The target was a bacterial virulence factor domain-containing protein, possibly a single domain of it: MSEYQIMRWREIPSMVIARKGETTIKVMLESRFQEAIDEAAMRLGAIDADAYTSGWNRDPWVEADDSPDVLASRITQELEEDLSVEKLEALLNNIGEK

The starting binder was a nanobody (VHH): QVQLVESGGGLVQAGGSLRLSCAASGSISNFLQIGWYRQAPGKQRDFLAVILFTGIIGYADSVKGRFTISRDNAKNTAYLQMNSLKVEDTAVYYCAAFDGFDSLLHYWGQGTQVTVSS

Residues are numbered sequentially along each chain, without an antibody numbering scheme. All structures and binding effects here are model predictions, and experiments might show something different.

The target's site combined helices and strands. One helical stretch presented Ser31, Gln34, the acidic Glu35, Asp38 and Glu39, and Met42. A loop bearing Ile47 and Asp48 led into helical Ala49, Tyr52 and Thr53. The strands contributed nonpolar Met7, Met15, Met28 and Trp56, alongside basic Lys26 and Arg58.

The nanobody's CDR2 lay along the acidic helix, CDR1 reached the target's Gln34 and Tyr52, and CDR3 extended over the strands. Framework residues met the target's Ile47 to Ala49. All mutations were in the binder, and each candidate was compared with the baseline, the best design up to that point.

## Candidate 1

With L52M+I56L in CDR2, predicted affinity rose. Both original side chains had rested against the target's Asp38 and Met42. The binder's Leu56 preserved that arrangement, while Met52 exchanged the target's Met42 for Tyr52. Flexible, unbranched methionine may have fitted well beside the aromatic ring, although either mutation could have supplied the gain. This candidate became the baseline.

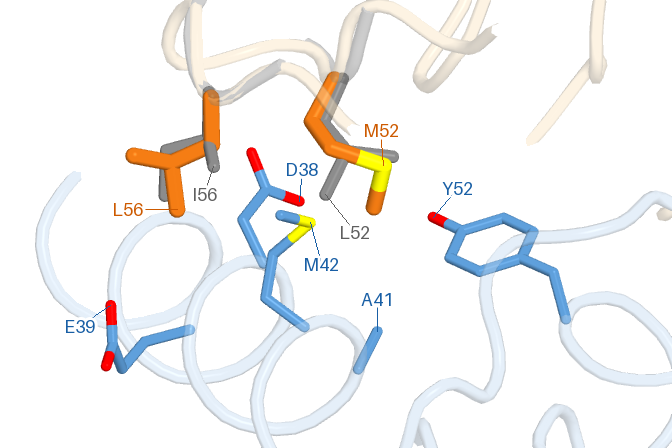
L52M+I56L near the target's Asp38, Met42 and Tyr52, with old side chains gray, new ones orange and target residues blue. Throughout, dashed lines are the polar contacts of just the one model drawn; only those that persist from model to model count as bonds in the text.

## Candidate 2

V50A+F53M+L56I+F98L was expected to reduce affinity. In CDR2, Ala50 scarcely reached the target's Ile47, Met53 lacked the old backbone hydrogen bond to Asp38, and Ile56 added contact with Glu39. In CDR3, Leu98 kept the target's Tyr52 but lost Thr53 and Trp56. Smaller side chains probably left nonpolar surface uncovered, and the baseline stood.

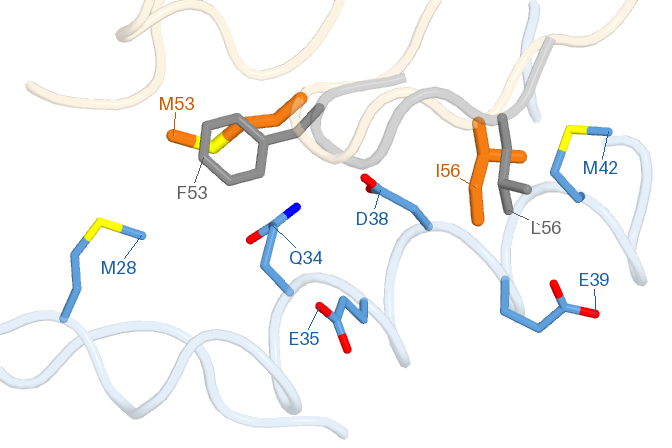
L56I and F53M beside the target's Gln34, Asp38, Glu39 and Met42.

## Candidate 3

Predicted affinity fell sharply with M52D+F53Q+I57A+F98W. The complex could not be modelled with confidence, so the new contacts were unknown. One plausible cause was the binder's Asp52, which put a negative charge where methionine had touched the target's Asp38. The mutations were discarded.

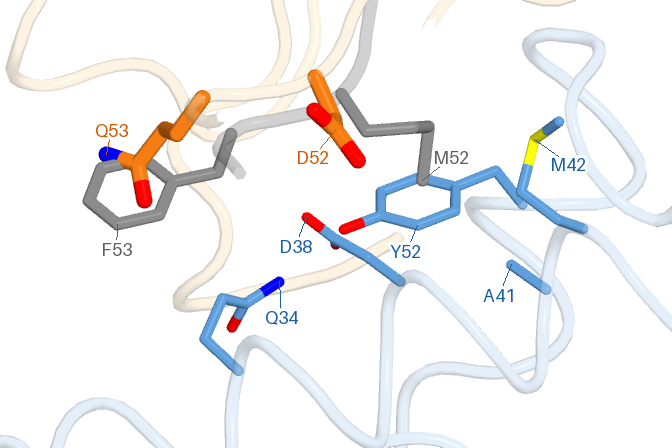
M52D and F53Q laid onto the baseline's pose, near the target's Gln34, Asp38 and Tyr52.

## Candidate 4

L32I+T54D+G58Y+G100N also brought a large decrease in predicted affinity. The binder's Thr54 had hydrogen-bonded to the target's Asp38, whereas Asp54 made no stable contact, possibly repelled by the acidic helix. In CDR1, Ile32 left the target's Gln34 and Trp56 for Met7, suggesting a shifted pose. The binder's Asn100 also met Met7, Tyr58 contributed little, and Asp102 lost its salt bridge to the target's Lys26. The baseline was retained.

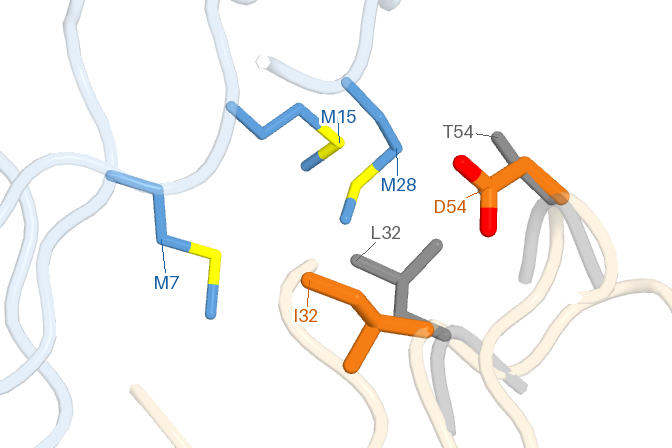
T54D and L32I, with the old binder laid onto the new pose, and the target's Met7, Met15 and Met28.

## Candidate 5

For G58F+D102E, predicted binding was reduced. The binder's Phe58 reached the target's Met42 and Ile47, which glycine had only grazed, but the binder's Leu56 and Tyr37 lost packing against Met42 and Ala49, respectively. The ring may have crowded its neighbours. In CDR3, Glu102 kept the salt bridge to the target's Lys26 but not the backbone hydrogen bond to Arg58. Neither mutation was kept.

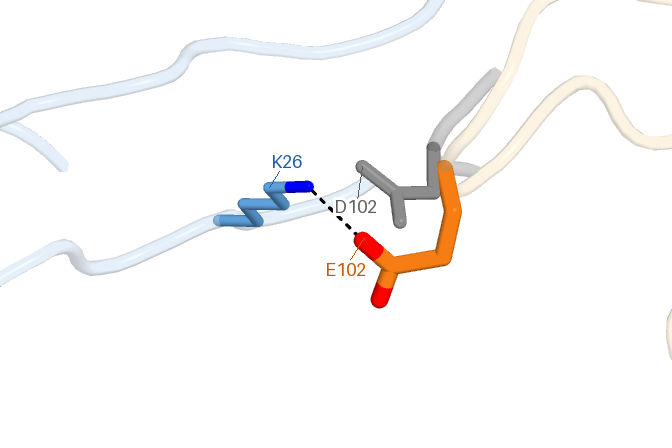
D102E beside the target's Lys26.

## Candidate 6

V50N+F98P was expected to reduce affinity greatly. The binder's Asn50 gained a hydrogen bond to the backbone of the target's Ile47, but Pro98 held only Tyr52, losing Thr53 and Trp56. The binder's Phe101 also lost its backbone hydrogen bond to the target's Lys26. Proline both removed an aromatic ring and restricted the backbone, which may have distorted CDR3. The baseline stayed.

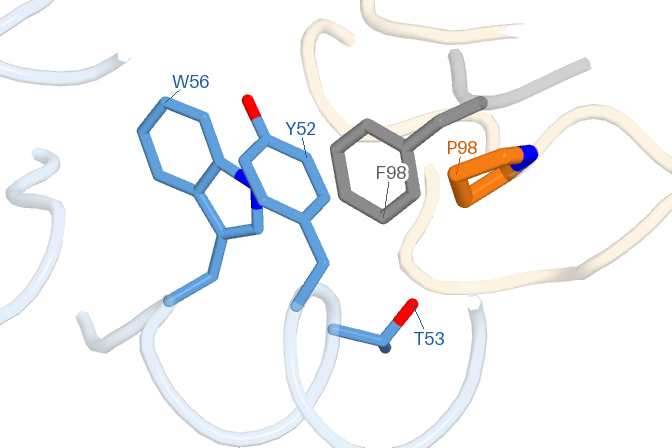
F98P near the target's Tyr52, Thr53 and Trp56.

## Candidate 7

Predicted affinity increased with I34T+T54S+G100L+L104A. In CDR3, Leu100 covered the target's Met7, Met15, Met28 and Trp56, a patch that glycine had left nearly bare, while Ala104 largely withdrew from Met7, Trp56 and Arg58. Burying this nonpolar patch was the likeliest benefit, though it was not tested alone.

The binder's Ser54 preserved threonine's hydrogen bonding to the target's Asp38, and position 34 stayed outside the interface. The gain came even though the binder's Asp102 lost its salt bridge to the target's Lys26. All four mutations entered the baseline.

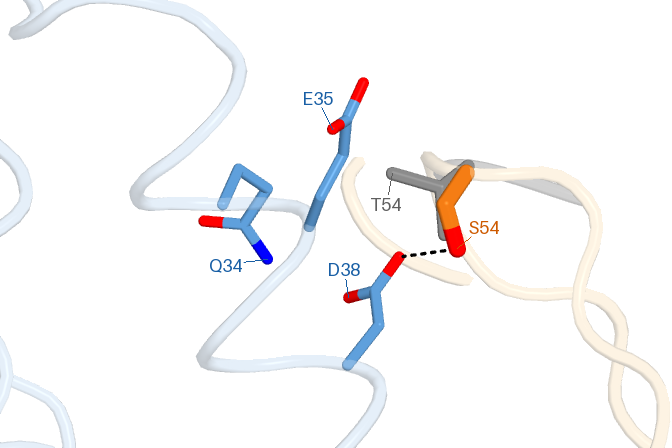
T54S beside the target's Gln34, Glu35 and Asp38.

## Candidate 8

Q33K+F53Y+L100Y+A104G lowered predicted affinity. The binder's Lys33 and Tyr53 reproduced the old contacts, and Gly104 remained marginal. The clearest change was at the binder's Tyr100, which gained the target's Ser14 but lost Met7 and Met28. A flat ring with a hydroxyl perhaps suited this methionine-rich patch less well than leucine. The candidate was set aside.

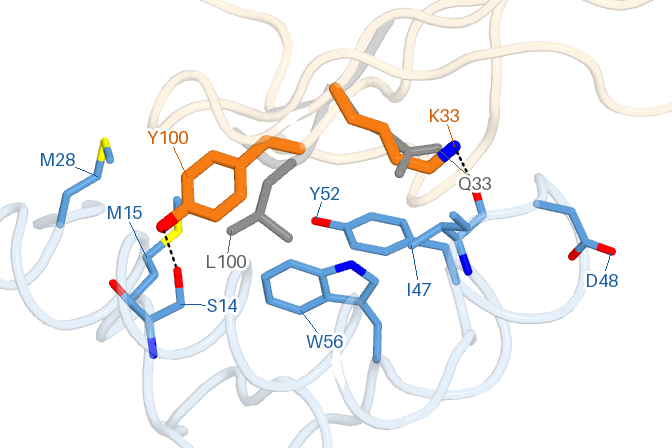
L100Y and Q33K with the target's Ser14, Met15, Met28, Ile47, Tyr52 and Trp56.

## Candidate 9

With L32F+G58F, predicted affinity fell. The binder's Phe32 traded the target's Trp56 for Met28, which Leu100 no longer reached. Its Phe58 again met the target's Met42 and Ile47, while its Val50 lost Ile47 and Tyr37 lost packing against Ala49. The rings appeared to displace existing contacts, and neither was adopted.

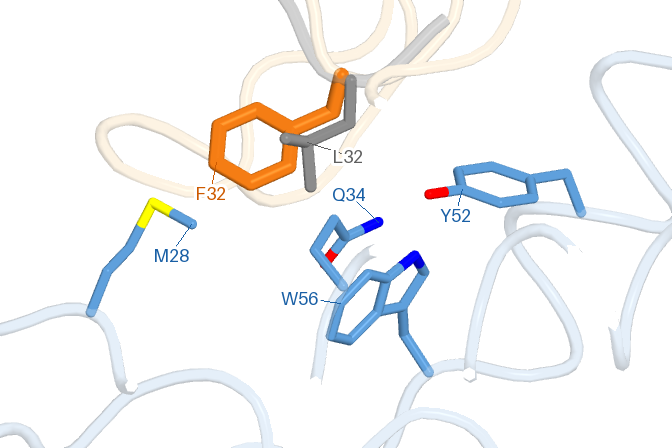
L32F among the target's Met28, Gln34, Tyr52 and Trp56.

## Candidate 10

Predicted binding was likewise reduced by L32F+L56F. This time the binder's Phe32 kept the target's Gln34 and Trp56 while adding Met28, and Phe56 added Glu39. However, the binder's Leu100 again lost the target's Met28, and Phe101 lost packing against Lys26. Competition between Phe32 and CDR3 was a possible explanation. The baseline held.

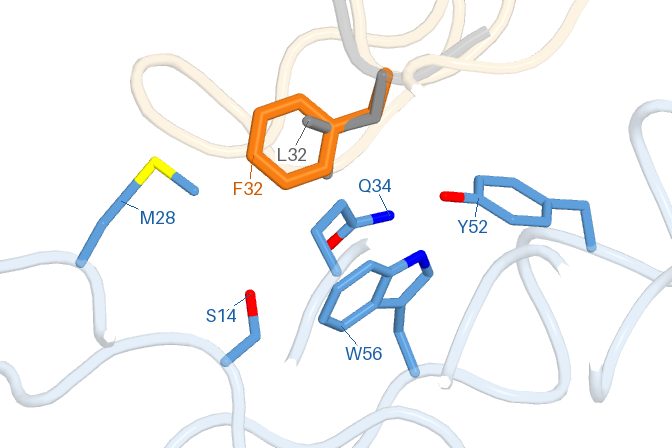
L32F with the target's Ser14, Met28, Gln34, Tyr52 and Trp56.

## Candidate 11

L32N+L56Y left predicted binding essentially unchanged. The binder's Asn32 gave up the target's Trp56 but hydrogen-bonded to Gln34 and touched Tyr52. Its Tyr56 reached the same target residues as Phe56 had, hinting that a ring was tolerable there and that Phe32 had been the earlier liability. With no gain, the baseline remained.

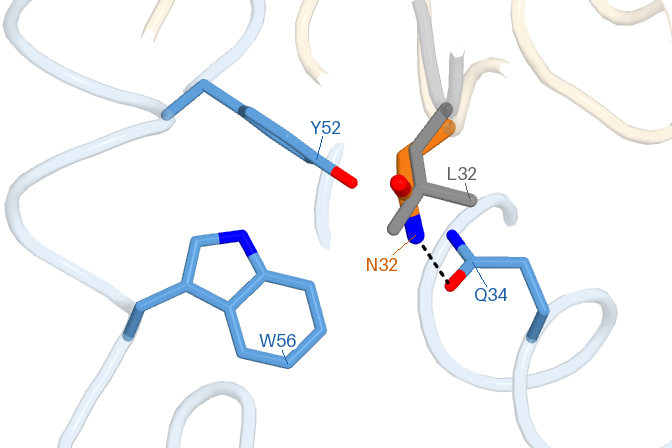
L32N near the target's Gln34, Tyr52 and Trp56.

## Candidate 12

Predicted affinity decreased with S54R+A104W. The binder's Arg54 formed a salt bridge with the target's Glu35 but sacrificed serine's side-chain hydrogen bond to Asp38. Its Trp104 spread over the target's Met7, Ile17, Lys26 and Arg58, while Leu100 lost Met7. The new contacts apparently did not repay those surrendered, and both mutations were dropped.

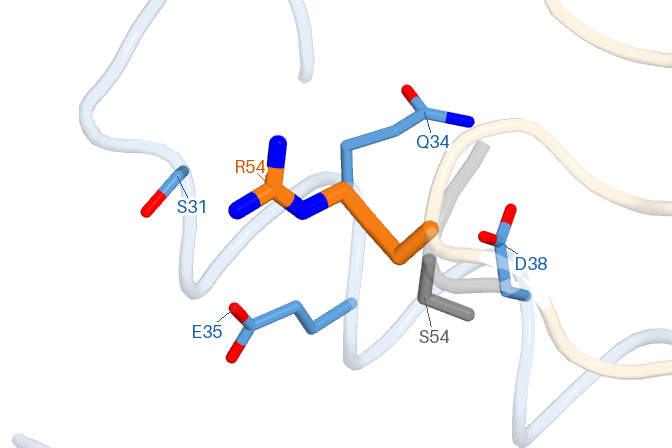
S54R beside the target's Ser31, Gln34, Glu35 and Asp38.

## Candidate 13

S54Y+F98I+F101Y+H106Y was expected to reduce affinity. The binder's Tyr54 also lacked the side-chain hydrogen bond to the target's Asp38. In CDR3, Ile98 lost the target's Trp56, Tyr101 lost Met28, and Tyr106 hydrogen-bonded to the backbone of Ala49 instead of to Thr53. Any of these changes could have contributed, and none was carried forward.

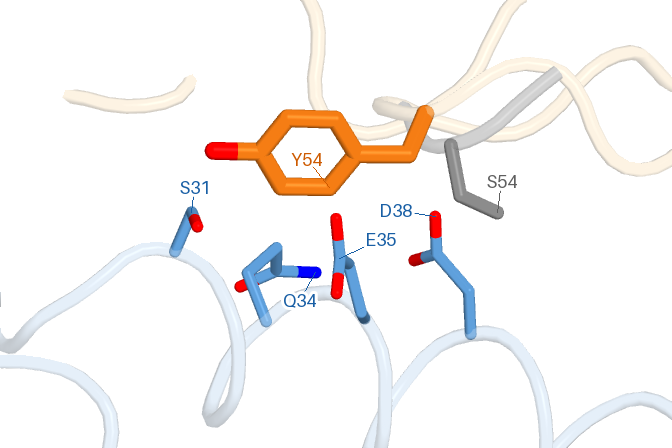
S54Y against the target's Ser31, Gln34, Glu35 and Asp38.

## Candidate 14

For N30G+Q33N+S103G+H106Y, predicted affinity stayed about level. Binder positions 30 and 103 made no lasting contact before or after. The shorter Asn33 lost glutamine's hydrogen bond to the backbone of the target's Ile47, and Tyr106 exchanged the bond to Thr53 for packing against Tyr52. Those bonds were either dispensable or compensated for. The baseline was kept.

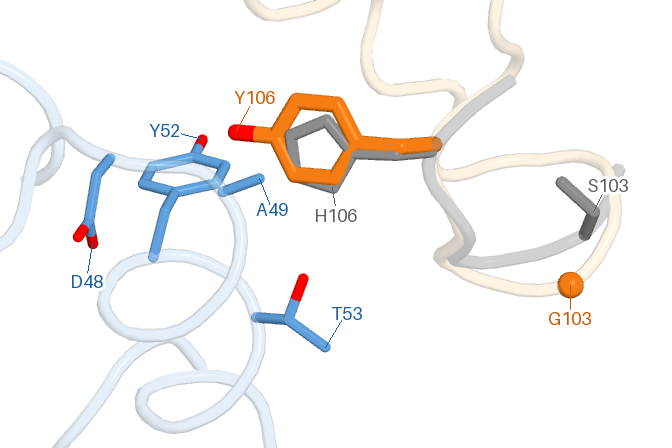
H106Y and S103G with the target's Asp48, Ala49, Tyr52 and Thr53.

## Candidate 15

Predicted affinity fell with M52L+S54R. Restoring leucine at binder position 52 exchanged the target's Tyr52 for Met42, and Arg54 again bridged to Glu35 at the expense of the side-chain bond to Asp38. Complementary charge thus seemed insufficient on this helix, although the reversion may have shared the cost. The candidate was not adopted.

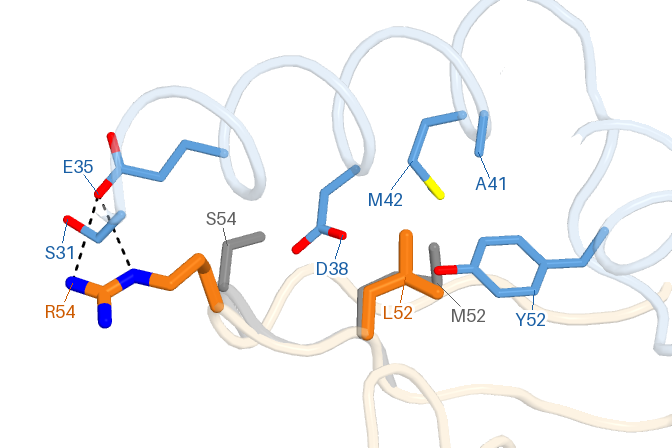
S54R and M52L near the target's Glu35, Asp38, Met42 and Tyr52.

## Candidate 16

With L32G+F53Y+D102L+A104R, predicted binding showed no clear change. The binder's Gly32 gave up most of leucine's packing, and Tyr53 behaved like phenylalanine. Its Leu102 took over from Phe101 in hydrogen-bonding through the backbone to the target's Lys26. The binder's Arg104 bonded to the target's Ser14 and covered Met7 and Trp56, perhaps offsetting Leu100's loss of Met7 and Met15. The baseline stood.

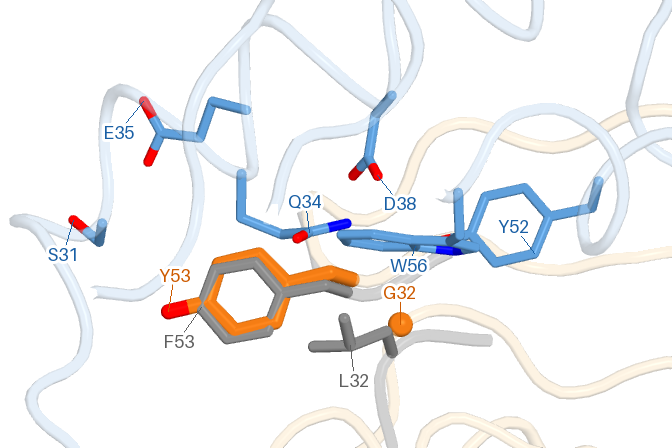
F53Y and L32G with the target's Ser31, Gln34, Asp38, Tyr52 and Trp56.

## The design and its target

Candidate 7 was the best overall, carrying I34T+L52M+T54S+I56L+G100L+L104A. Its interface was modelled with confidence, and its predicted affinity was far above that of the starting nanobody.

Its sequence was: QVQLVESGGGLVQAGGSLRLSCAASGSISNFLQTGWYRQAPGKQRDFLAVIMFSGLIGYADSVKGRFTISRDNAKNTAYLQMNSLKVEDTAVYYCAAFDLFDSALHYWGQGTQVTVSS

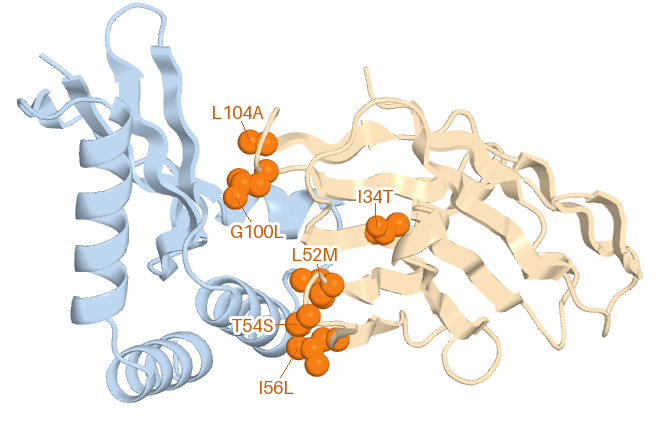
The final complex, with the target pale blue, the binder pale orange and side chains that differ from the start as orange spheres.

Because mutations always came in groups, preferences at single positions were inferences. Over the target's strands, the predictions favored nonpolar cover: leucine at binder position 100 and phenylalanine at 101, with Phe98 spanning the target's Tyr52 and Trp56. Along the acidic helix, they favored a small hydroxyl side chain at binder position 54 to hydrogen-bond with the target's Asp38, flanked by Met52, Phe53 and Leu56. The binder's Tyr37, Phe47, Val50 and Trp108 covered the target's Ile47 to Ala49 and completed the interface.

The predictions disfavored aspartate at binder positions 52 and 54, long or bulky residues at 54, replacement of Phe98, and aromatic rings at 32 and 58. A salt bridge to the target's Lys26 appeared dispensable, and one to Glu35 brought no evident benefit. Overall, they favored filling bare nonpolar surface without displacing neighbouring contacts or disturbing the hydrogen bonding to the target's Asp38.